Mutating an antibody Fv against a helix-turn-helix DNA binding domain protein

The target is a helix-turn-helix DNA binding domain protein from unclassified Caudoviricetes.

Target sequence, whose residues carry no prefix: MDQPVTPVVSAAFDNPEEGTTATVDRLVMAASYWKISDSALRTLIYLTALACSSDKVISMTVPTADLDELERRGLARRDASRSDRVVLL

Starting Fv, numbered sequentially along its heavy (H:) and light (L:) chains: VH: EVQLVQSGAEVKKPGSSVKVSCKASGGLSSYAILNWVRQAPGQGLEWMGGIFLRYGMTNYAQKFQGRVTITADESTSTAYMELSSLRSEDTAVYFCARVKLDYDDDEYIWGQGTMVTVSS VL: QSVLTQPPSASGTPGLRVTISCSGSSSNVGVPTSNWYQHLPGTAPKLLIHSNDKRASGVPDRFSGSKSGTSASLAISGLQSEDEADYYCAALRARYFAWVFGGGTKLTVL

Modelled complex:
């Protein structure tokens, strides 16, 4: 797949004011309260940026250790039906 | 060692408000959430809300939204929960609880509870 | 609203093993990370298990926790009469840092 990940970035910057506030609060809490590694936090940020809908299911390969850590904190989980999908909680 | 010490029991009339305090002997941690949980007679534990002091963020259970206000004073290491428009079903023991996460051993510390009785 | 379901009661025989279940109501929301509390009325709840399967400091190893999918379980082996109490599962939810409790399970010994 040679198509770059593009301008969906504009959607992330244009998030509805209400949704943007909740997203920022979630990431602030992850960075300061939920005690996860820097690697897991980086992974969570990527997952959050790619989540564009209320279903919060993202097709993305992530480091196994990061996902284990996020699952342990209840911040994300593996999709039961597909190993290449992550559910953002 | 941190201990949470709550204010004493209160008897209130319907329609009034109550403000319960929770003092942390080791200070309120800006990296912890201070929660309020209640248990009415014969019922289970019910989360009312909490405050994350680092950024002044509060959240309340939908059932209490509009009636509960949680605040904290870092200078006195004391958090407060105020519940307004009291009804008899608000008779309960009210607990404060501090949750501070760590990589190896999360800390959950509970106050002793404050009985609030709402009666005519 | 609570999305954690526990049986209202359980019973066990001294010396044997009992388990208490806790399940979430939605596969897409799930029960991410469970905590377990022992509660005797009139006292503060006592944390037994955090992070699905980690015992809190000072909790005997006869208490254990586990998670499978959207369900969590507390097991008590070598059951003792002083284990008679109310047991709650709970979860810290990241989305709104809500603390969600199950309805509780009254454990009777004997």
């Amino acid at each position: 797949m040679d198509q770059p990940v593009t301008p969906v970035v504009s959607a992330a910057f244009d998030n509805p004011e209400e949704g943007t506030t909740a997203t920022v609060d979630r990431l602030v809490m992850a960075a300061s309260y939920w005690k996860i590694s820097d690697s897991a936090l980086r992974t969570l940020i990527y997952l959050t940026a790619l989540a564009c809908s209320s279903d919060k299911v993202i097709s993305m390969t992530v480091p196994t250790a990061d996902l284990d850590e996020l699952e342990r904190r209840g911040l994300a989980r593996r999709d039961a039906s597909r190993s290449d999908r992550v559910v953002l909680l | 060692e941190v201990q949470l010490v709550q204010s004493g029991a209160e008897v209130k009339k319907p329609g009034s408000s109550v403000k319960v305090s929770c003092k942390a002997s080791g200070g309120l941690s800006s990296y912890a959430i201070l929660n309020w949980v209640r248990q009415a007679p014969g019922q289970g534990l019910e989360w009312m809300g909490g405050i994350f002091l680092r950024y002044g963020m509060t959240n309340y259970a939908q059932k209490f939204q509009g009636r509960v206000t949680i605040t904290a004073d870092e200078s006195t290491s004391t958090a407060y929960m105020e519940l307004s428009s009291l009804r008899s079903e608000d008779t309960a023991v009210y607990f404060c609880a501090r949750v501070k996460l760590d990589y190896d051993d999360d800390e959950y510390i509970w106050g002793q509870g404050t009985m609030v009785t709402v009666s005519s | 609203q609570s999305v954690l379901t526990q049986p209202p009661s359980a019973s066990g025989t001294p010396g044997l093993r009992v388990t208490i279940s806790c399940s979430g109501s939605s596969s897409n929301v799930g029960v991410p990370t469970s905590n377990w509390y022992q509660h005797l009325p009139g006292t503060a709840p006592k944390l037994l298990i955090h992070s699905n399967d980690k015992r809190a400091s000072g909790v005997p190893d006869r208490f254990s926790g586990s998670k499978s999918g959207t369900s969590a379980s507390l097991a008590i082996s070598g059951l003792q009469s002083e284990d008679e109490a109310d047991y709650y599962c709970a979860a810290l939810r990241a989305r709104y840092f809500a603390w969600v409790f199950g309805g509780g399970t009254k454990l009777t010994v004997l």

Nothing here has been measured; all structures and outcomes are computed predictions.

The first variant combines H:Asp102Phe in CDR-H3 with L:Pro32Asp in CDR-L1, and is predicted to bind far worse than the starting design, which remains the incumbent. Originally, H:Asp102 makes a backbone hydrogen bond to Arg73 and L:Pro32 rests against Gly74. The variant cannot be placed reliably, so I can only infer that losing an acid near arginine, or pressing a charge against glycine, is costly.

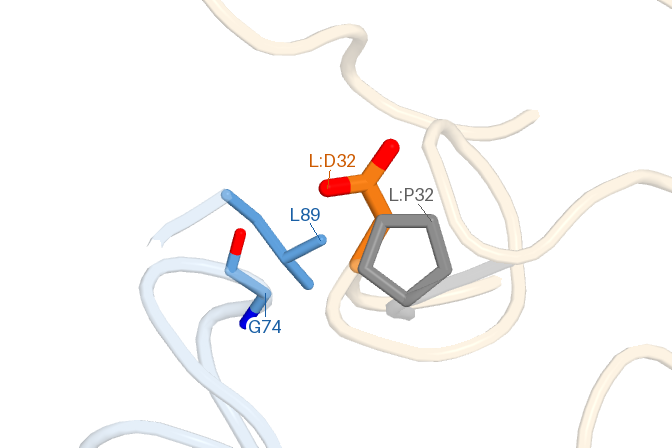
L:Pro32Asp near Gly74 and Leu89, overlaid on the earlier pose, with the old side chain gray, the new one orange and target residues blue. Dashes in these pictures mark polar contacts in a single prediction; the text goes by what most predictions agree on, which may be fewer bonds.

With H:Phe52Lys in CDR-H2 and H:Tyr103Arg in CDR-H3, the modelled interaction gets much weaker. In the incumbent, H:Phe52 lies on the helical residues Met29, Ser32 and Tyr33, while H:Tyr103 covers Lys35 and Ile36 in the following loop. No dependable pose emerges, but cations are plausibly poor replacements for rings that meet a largely nonpolar patch and a lysine.

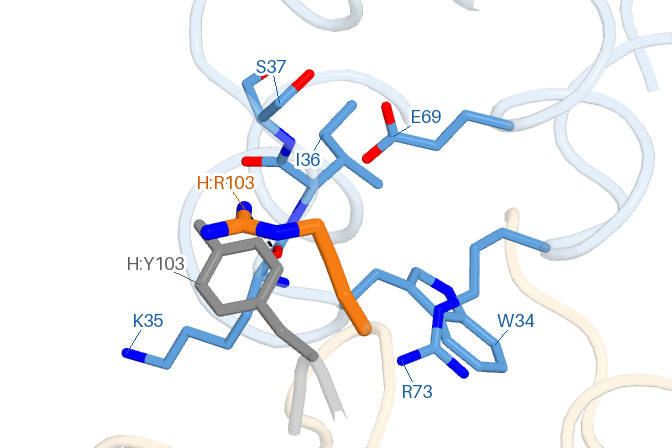
H:Tyr103Arg with Trp34, Lys35, Ile36 and Arg73.

Pairing H:Phe52Val with L:Ala94Phe in CDR-L3 is computed to be unfavorable. Valine offers less surface to the helix than the ring it replaces, while phenylalanine may crowd the spot where L:Ala94 fits against Trp34 and Leu75. Both explanations are tentative, since the new binding geometry is uncertain.

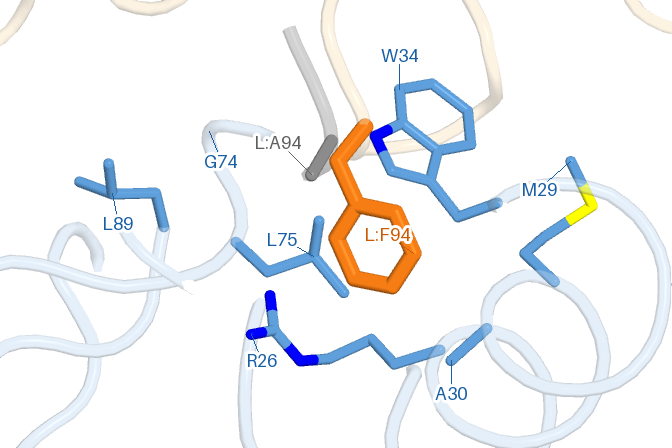
L:Ala94Phe among Met29, Trp34, Gly74 and Leu75.

Next come H:Ile33Lys in CDR-H1 and L:Ser27Gln in CDR-L1, and predicted affinity is far lower. H:Ile33 normally sits on Met29 and Tyr33, and L:Ser27 has a backbone hydrogen bond to Arg77. Burying lysine against methionine and an aromatic ring could be expensive, though there is no trustworthy pose to confirm this or to clear the glutamine.

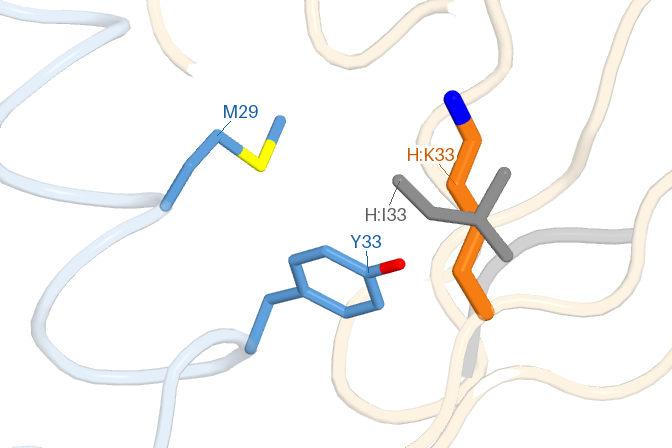
H:Ile33Lys beside Met29 and Tyr33.

H:Tyr103Gly together with L:Thr33Glu in CDR-L1 leaves predicted affinity about the same. Glycine gives up the packing on Lys35 and Ile36, and L:Glu33 trades threonine's hydrogen bonds to the Arg72 and Gly74 backbone for a salt bridge with Arg73. That arginine loses its contacts with H:Leu101, H:Asp102 and H:Asp106, while L:Arg95 and L:Tyr96 pick up Glu18. Light-chain gains seem to offset heavy-chain losses, and the incumbent stays.

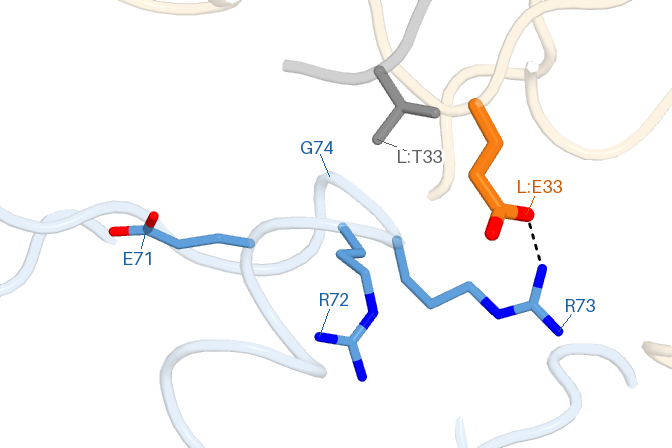
L:Thr33Glu with Glu71, Arg72, Arg73 and Gly74.

The CDR-L3 pair L:Arg93Asn and L:Arg95Lys is predicted to bind worse. In the incumbent, L:Arg93 only grazes Trp34, and L:Arg95 is just within reach of Arg26, Lys56 and Leu89. Such marginal contacts do not explain the loss, and the variant's own placement is unresolved.

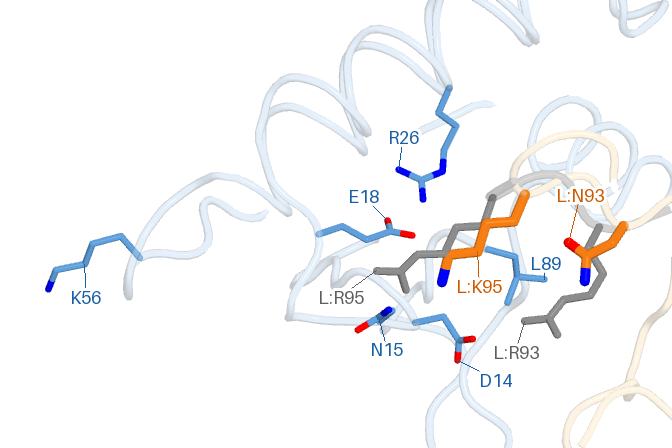
L:Arg95Lys and L:Arg93Asn near Asp14, Glu18, Arg26 and Leu89.

When H:Tyr31Asp in CDR-H1 accompanies H:Met57Lys in CDR-H2, the modelled interaction gets stronger. Where H:Met57 simply lies against Asp25 and Met29, lysine keeps the packing on Asp25 and adds a salt bridge, its long, positively tipped chain suiting an acid on a helix. H:Asp31 abandons tyrosine's contact with Ser32 and only brushes Tyr33 and Lys35. Elsewhere, H:Val99 gains a backbone hydrogen bond to Tyr33, and L:Asp53 loses its salt bridge with Arg72. The new ion pair is an attractive explanation, but neither mutation is tested alone. Both pass into the new incumbent.

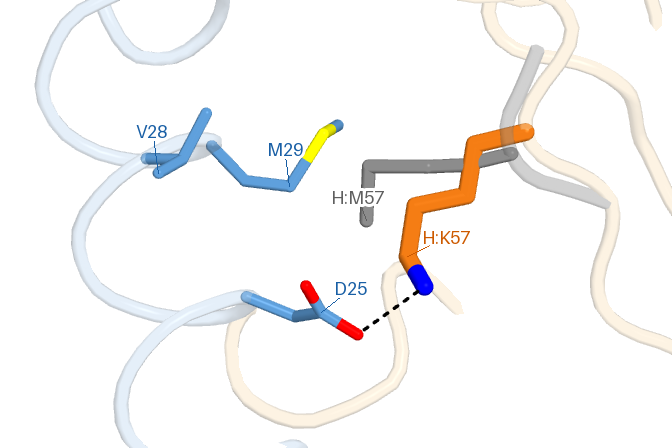
H:Met57Lys beside Asp25, Val28 and Met29.

L:Thr33Val plus L:Leu92Glu in CDR-L3 is computed to be roughly neutral. Valine lacks the hydroxyl that bonds to the Arg72 and Gly74 backbone and finds no lasting partner, while glutamate loosens leucine's contact with Trp34. L:Pro32 gains packing on Leu89, and the H:Val99 hydrogen bond disappears. Both original side chains appear dispensable, but the variant is not kept.

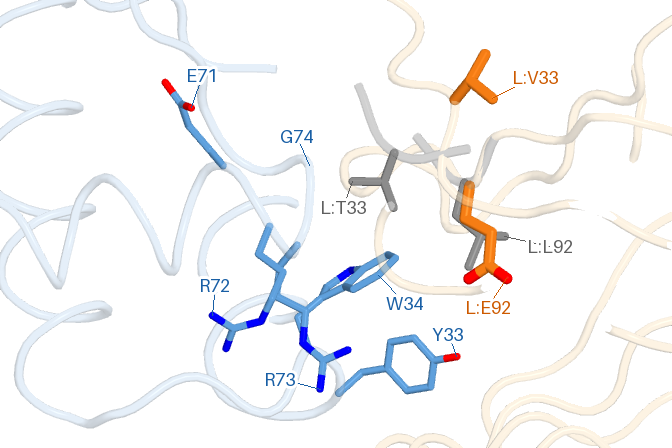
L:Thr33Val and L:Leu92Glu with Tyr33, Trp34, Arg72 and Gly74.

For H:Tyr103Ala with L:Arg93Gly, predicted affinity is lower. Alanine no longer covers Lys35 and Ile36 and merely skims Arg73. In this incumbent L:Arg93 forms a salt bridge with Asp14, which glycine cannot supply. Either loss could matter, and unlike the earlier variant with glycine at H:103, this one gains no compensating contacts.

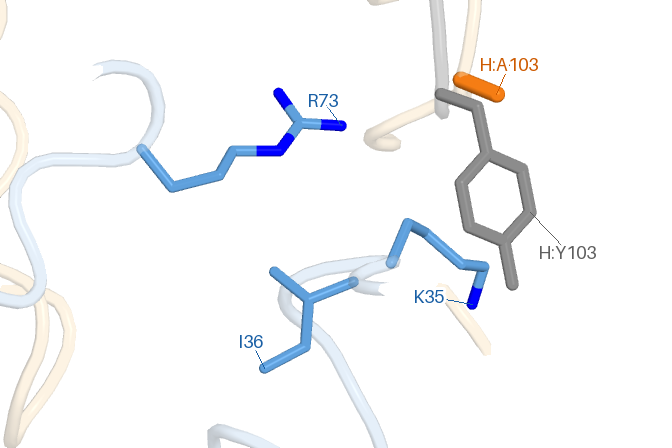
H:Tyr103Ala with Lys35, Ile36 and Arg73.

Introducing L:Arg95Ile and L:Phe97Leu into CDR-L3 makes little difference to the modelled interaction. Isoleucine settles against Glu18 in place of arginine's many glancing contacts, leucine takes over phenylalanine's packing on Met29, and L:Ala94 slips off Leu75. Met29 apparently accepts an aliphatic partner as well as an aromatic one. The incumbent is unchanged.

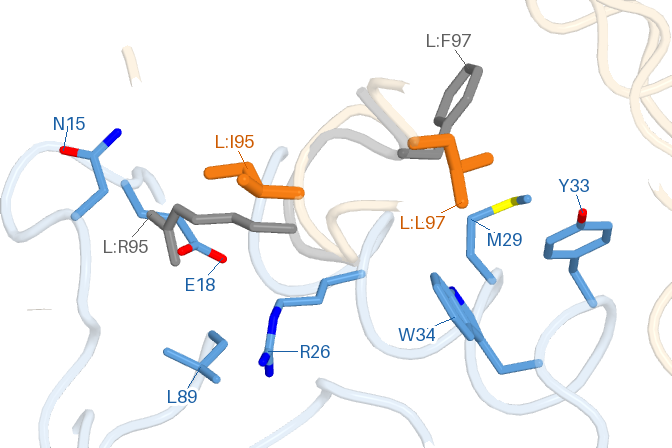
L:Arg95Ile and L:Phe97Leu near Glu18, Arg26, Met29 and Trp34.

H:Asp102Pro with L:Arg95Gly is computed to be strongly unfavorable. Proline restricts the main chain and has no amide hydrogen, so it may disrupt the backbone hydrogen bond from this position to Arg73. Glycine removes arginine's light contacts around Asp14 and Glu18 and could slacken CDR-L3. Without a credible pose, these remain guesses.

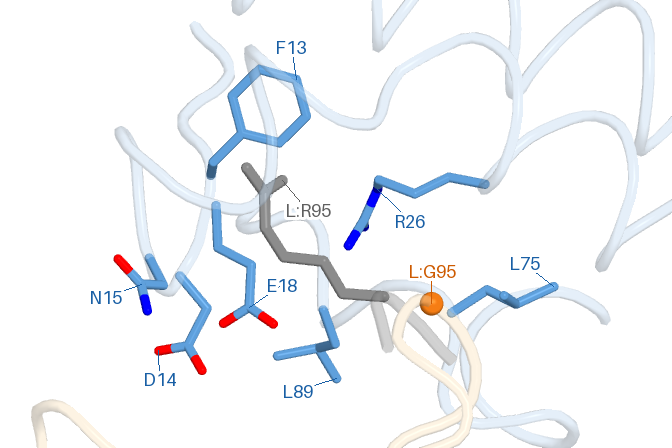
L:Arg95Gly with Phe13, Asp14, Glu18, Arg26 and Leu89.

The variant carrying H:Lys57Asn and, in CDR-H3, H:Leu101Phe is predicted to bind worse. Short, neutral asparagine loses both the packing and the salt bridge with Asp25, leaving a faint contact with Met29. Phenylalanine meets the same residues as leucine: Tyr33, Trp34, Lys35 and Arg73. The missing ion pair is the more visible change, though the bulkier ring may also cost something.

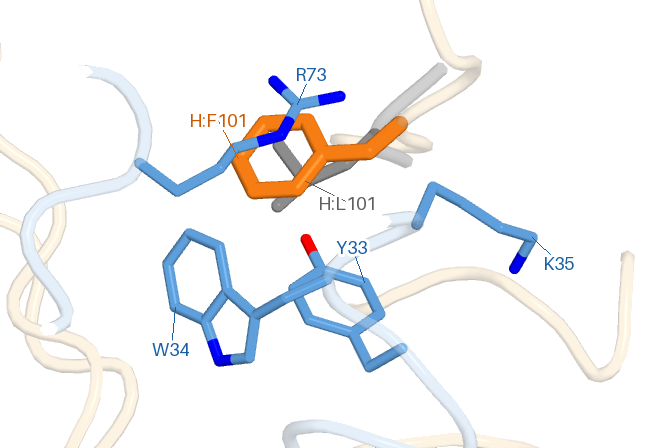
H:Leu101Phe against Tyr33, Trp34, Lys35 and Arg73.

Combining H:Leu101Pro with L:Thr33Val is computed to be favorable. Proline keeps leucine's packing on Tyr33 and Trp34 but releases Lys35 and Arg73, and valine again forfeits threonine's hydrogen bonds. CDR-L3 engages more closely, with L:Ala94 gaining a backbone hydrogen bond to Trp34 and L:Arg95 lying against Ala22 and Asp25. A stiffer CDR-H3 may seat the target better, although valine's earlier appearance in a neutral pair does not exclude a contribution here. This variant becomes the incumbent.

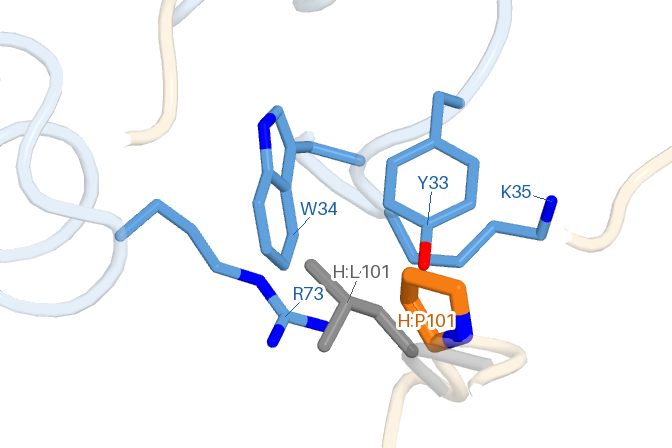
H:Leu101Pro with Tyr33, Trp34, Lys35 and Arg73.

After H:Asp102Gly and L:Ala94Pro, the modelled interaction gets weaker. Both positions keep their backbone hydrogen bonds, to Arg73 and Trp34 respectively, but proline lacks alanine's contact with Leu75. H:Tyr103 also leaves Ile36 and L:Arg95 leaves Ala22, while the light chain gains packing on Asp14, Arg73 and Leu89. This mixed exchange gives no clear cause; extra flexibility or lost charge in CDR-H3 is a possibility.

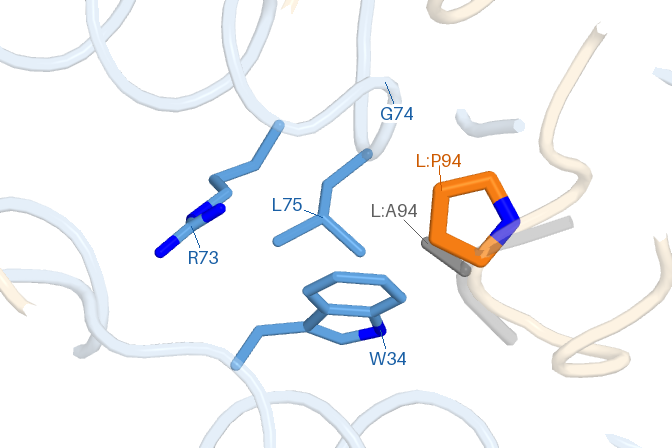
L:Ala94Pro beside Trp34, Arg73, Gly74 and Leu75.

With L:Leu92Glu and L:Ala94Ser, predicted affinity is higher. Serine preserves the backbone hydrogen bond to Trp34 and the packing on Trp34 and Gly74, drops Leu75, and adds a hydrogen bond to the Arg73 backbone. A small hydroxyl-bearing side chain seems well suited to a tight site lined with main chain. L:Glu92 again has only slight contact with Trp34, and its share of the effect cannot be separated. Both mutations are carried forward.

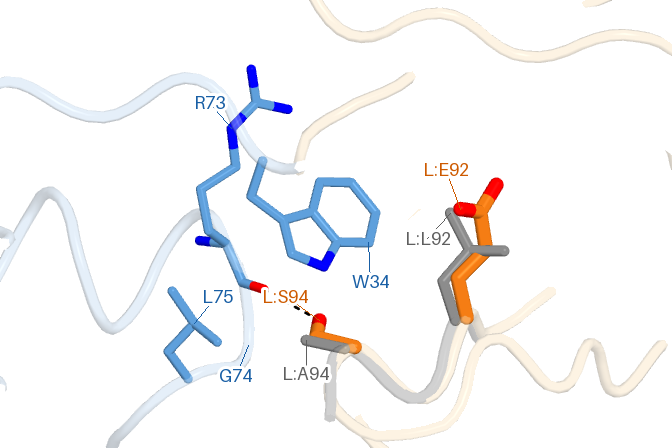
L:Ala94Ser and L:Leu92Glu beside Trp34, Arg73, Gly74 and Leu75.

H:Asp102Thr with L:Lys54Ile in CDR-L2 is predicted to bind about as well as the incumbent, which is retained. Threonine maintains the backbone hydrogen bond to Arg73, suggesting that the acid itself is not essential. Isoleucine removes a positive charge close to Arg72 but also most of lysine's packing against it, so the two effects may cancel.

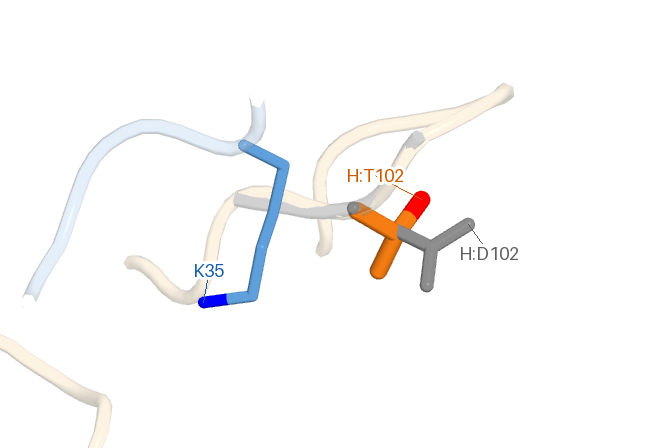
H:Asp102Thr near Lys35.

Within CDR-H3, H:Val99Thr and H:Tyr103Asp give a much lower predicted affinity. Threonine still hydrogen bonds to Tyr33, but aspartate holds no stable contact where tyrosine covers Lys35 and Ile36. Arg73 loses its hydrogen bond with H:Asp102 and its salt bridge with H:Asp106, and the bridge from L:Asp53 to Arg72, present again in the incumbent, breaks. New links from H:Asp31 to Lys35 and from L:Glu92 to Tyr33 apparently cannot make up for this.

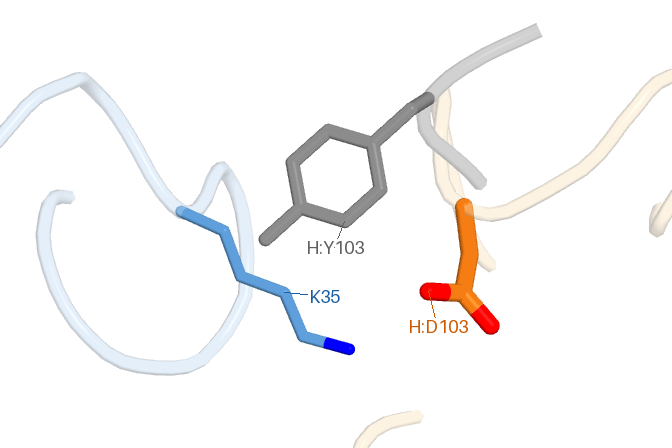
H:Tyr103Asp near Lys35, with the old binder overlaid on the new pose.

The best design overall carries H:Tyr31Asp, H:Met57Lys, H:Leu101Pro, L:Thr33Val, L:Leu92Glu and L:Ala94Ser. It is predicted to bind far better than the starting Fv, with moderate confidence in the modelled interface.

Its sequence is: VH: EVQLVQSGAEVKKPGSSVKVSCKASGGLSSDAILNWVRQAPGQGLEWMGGIFLRYGKTNYAQKFQGRVTITADESTSTAYMELSSLRSEDTAVYFCARVKPDYDDDEYIWGQGTMVTVSS VL: QSVLTQPPSASGTPGLRVTISCSGSSSNVGVPVSNWYQHLPGTAPKLLIHSNDKRASGVPDRFSGSKSGTSASLAISGLQSEDEADYYCAAERSRYFAWVFGGGTKLTVL

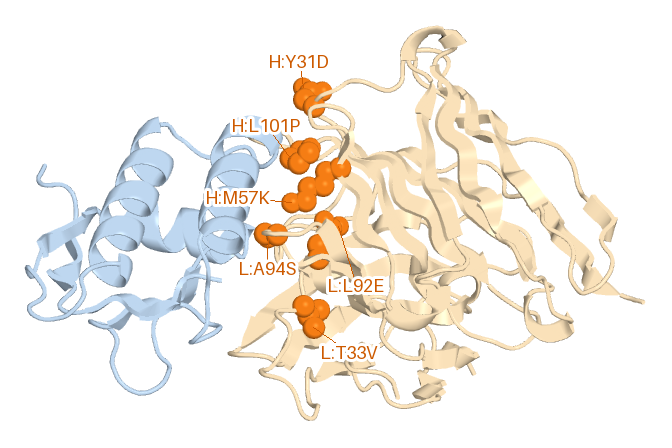
The final complex, with the target pale blue, the binder pale orange and side chains that differ from the start as orange spheres.

For this target, the predictions favor a nonpolar and aromatic surface over the stretch from Val28 to Ile36. H:Ile33, H:Phe52, H:Tyr55 and L:Phe97 cover the helix, with leucine apparently tolerated at L:97. A compact proline at H:101 meets Tyr33 and Trp34, and H:Tyr103 reaches Lys35 and Ile36. At L:94 they favor a small residue, with serine able to bond to the target's backbone.

Around that core, they favor complementary charges: H:Lys57 for Asp25, L:Arg93 and L:Arg95 for Asp14, H:Asp106 for Arg73, and L:Asp53 for Arg72. Position H:102 supplies a backbone hydrogen bond to Arg73 and accommodates aspartate or threonine.

The predictions argue against lysine at H:33 or H:52, a charge at H:103, phenylalanine or proline at L:94, and phenylalanine, proline or glycine at H:102. They also discourage shrinking the heavy chain's central rings, H:Phe52 and H:Tyr103, without gaining contacts elsewhere. Because every variant changes two residues at once, each of these single-position preferences remains an inference.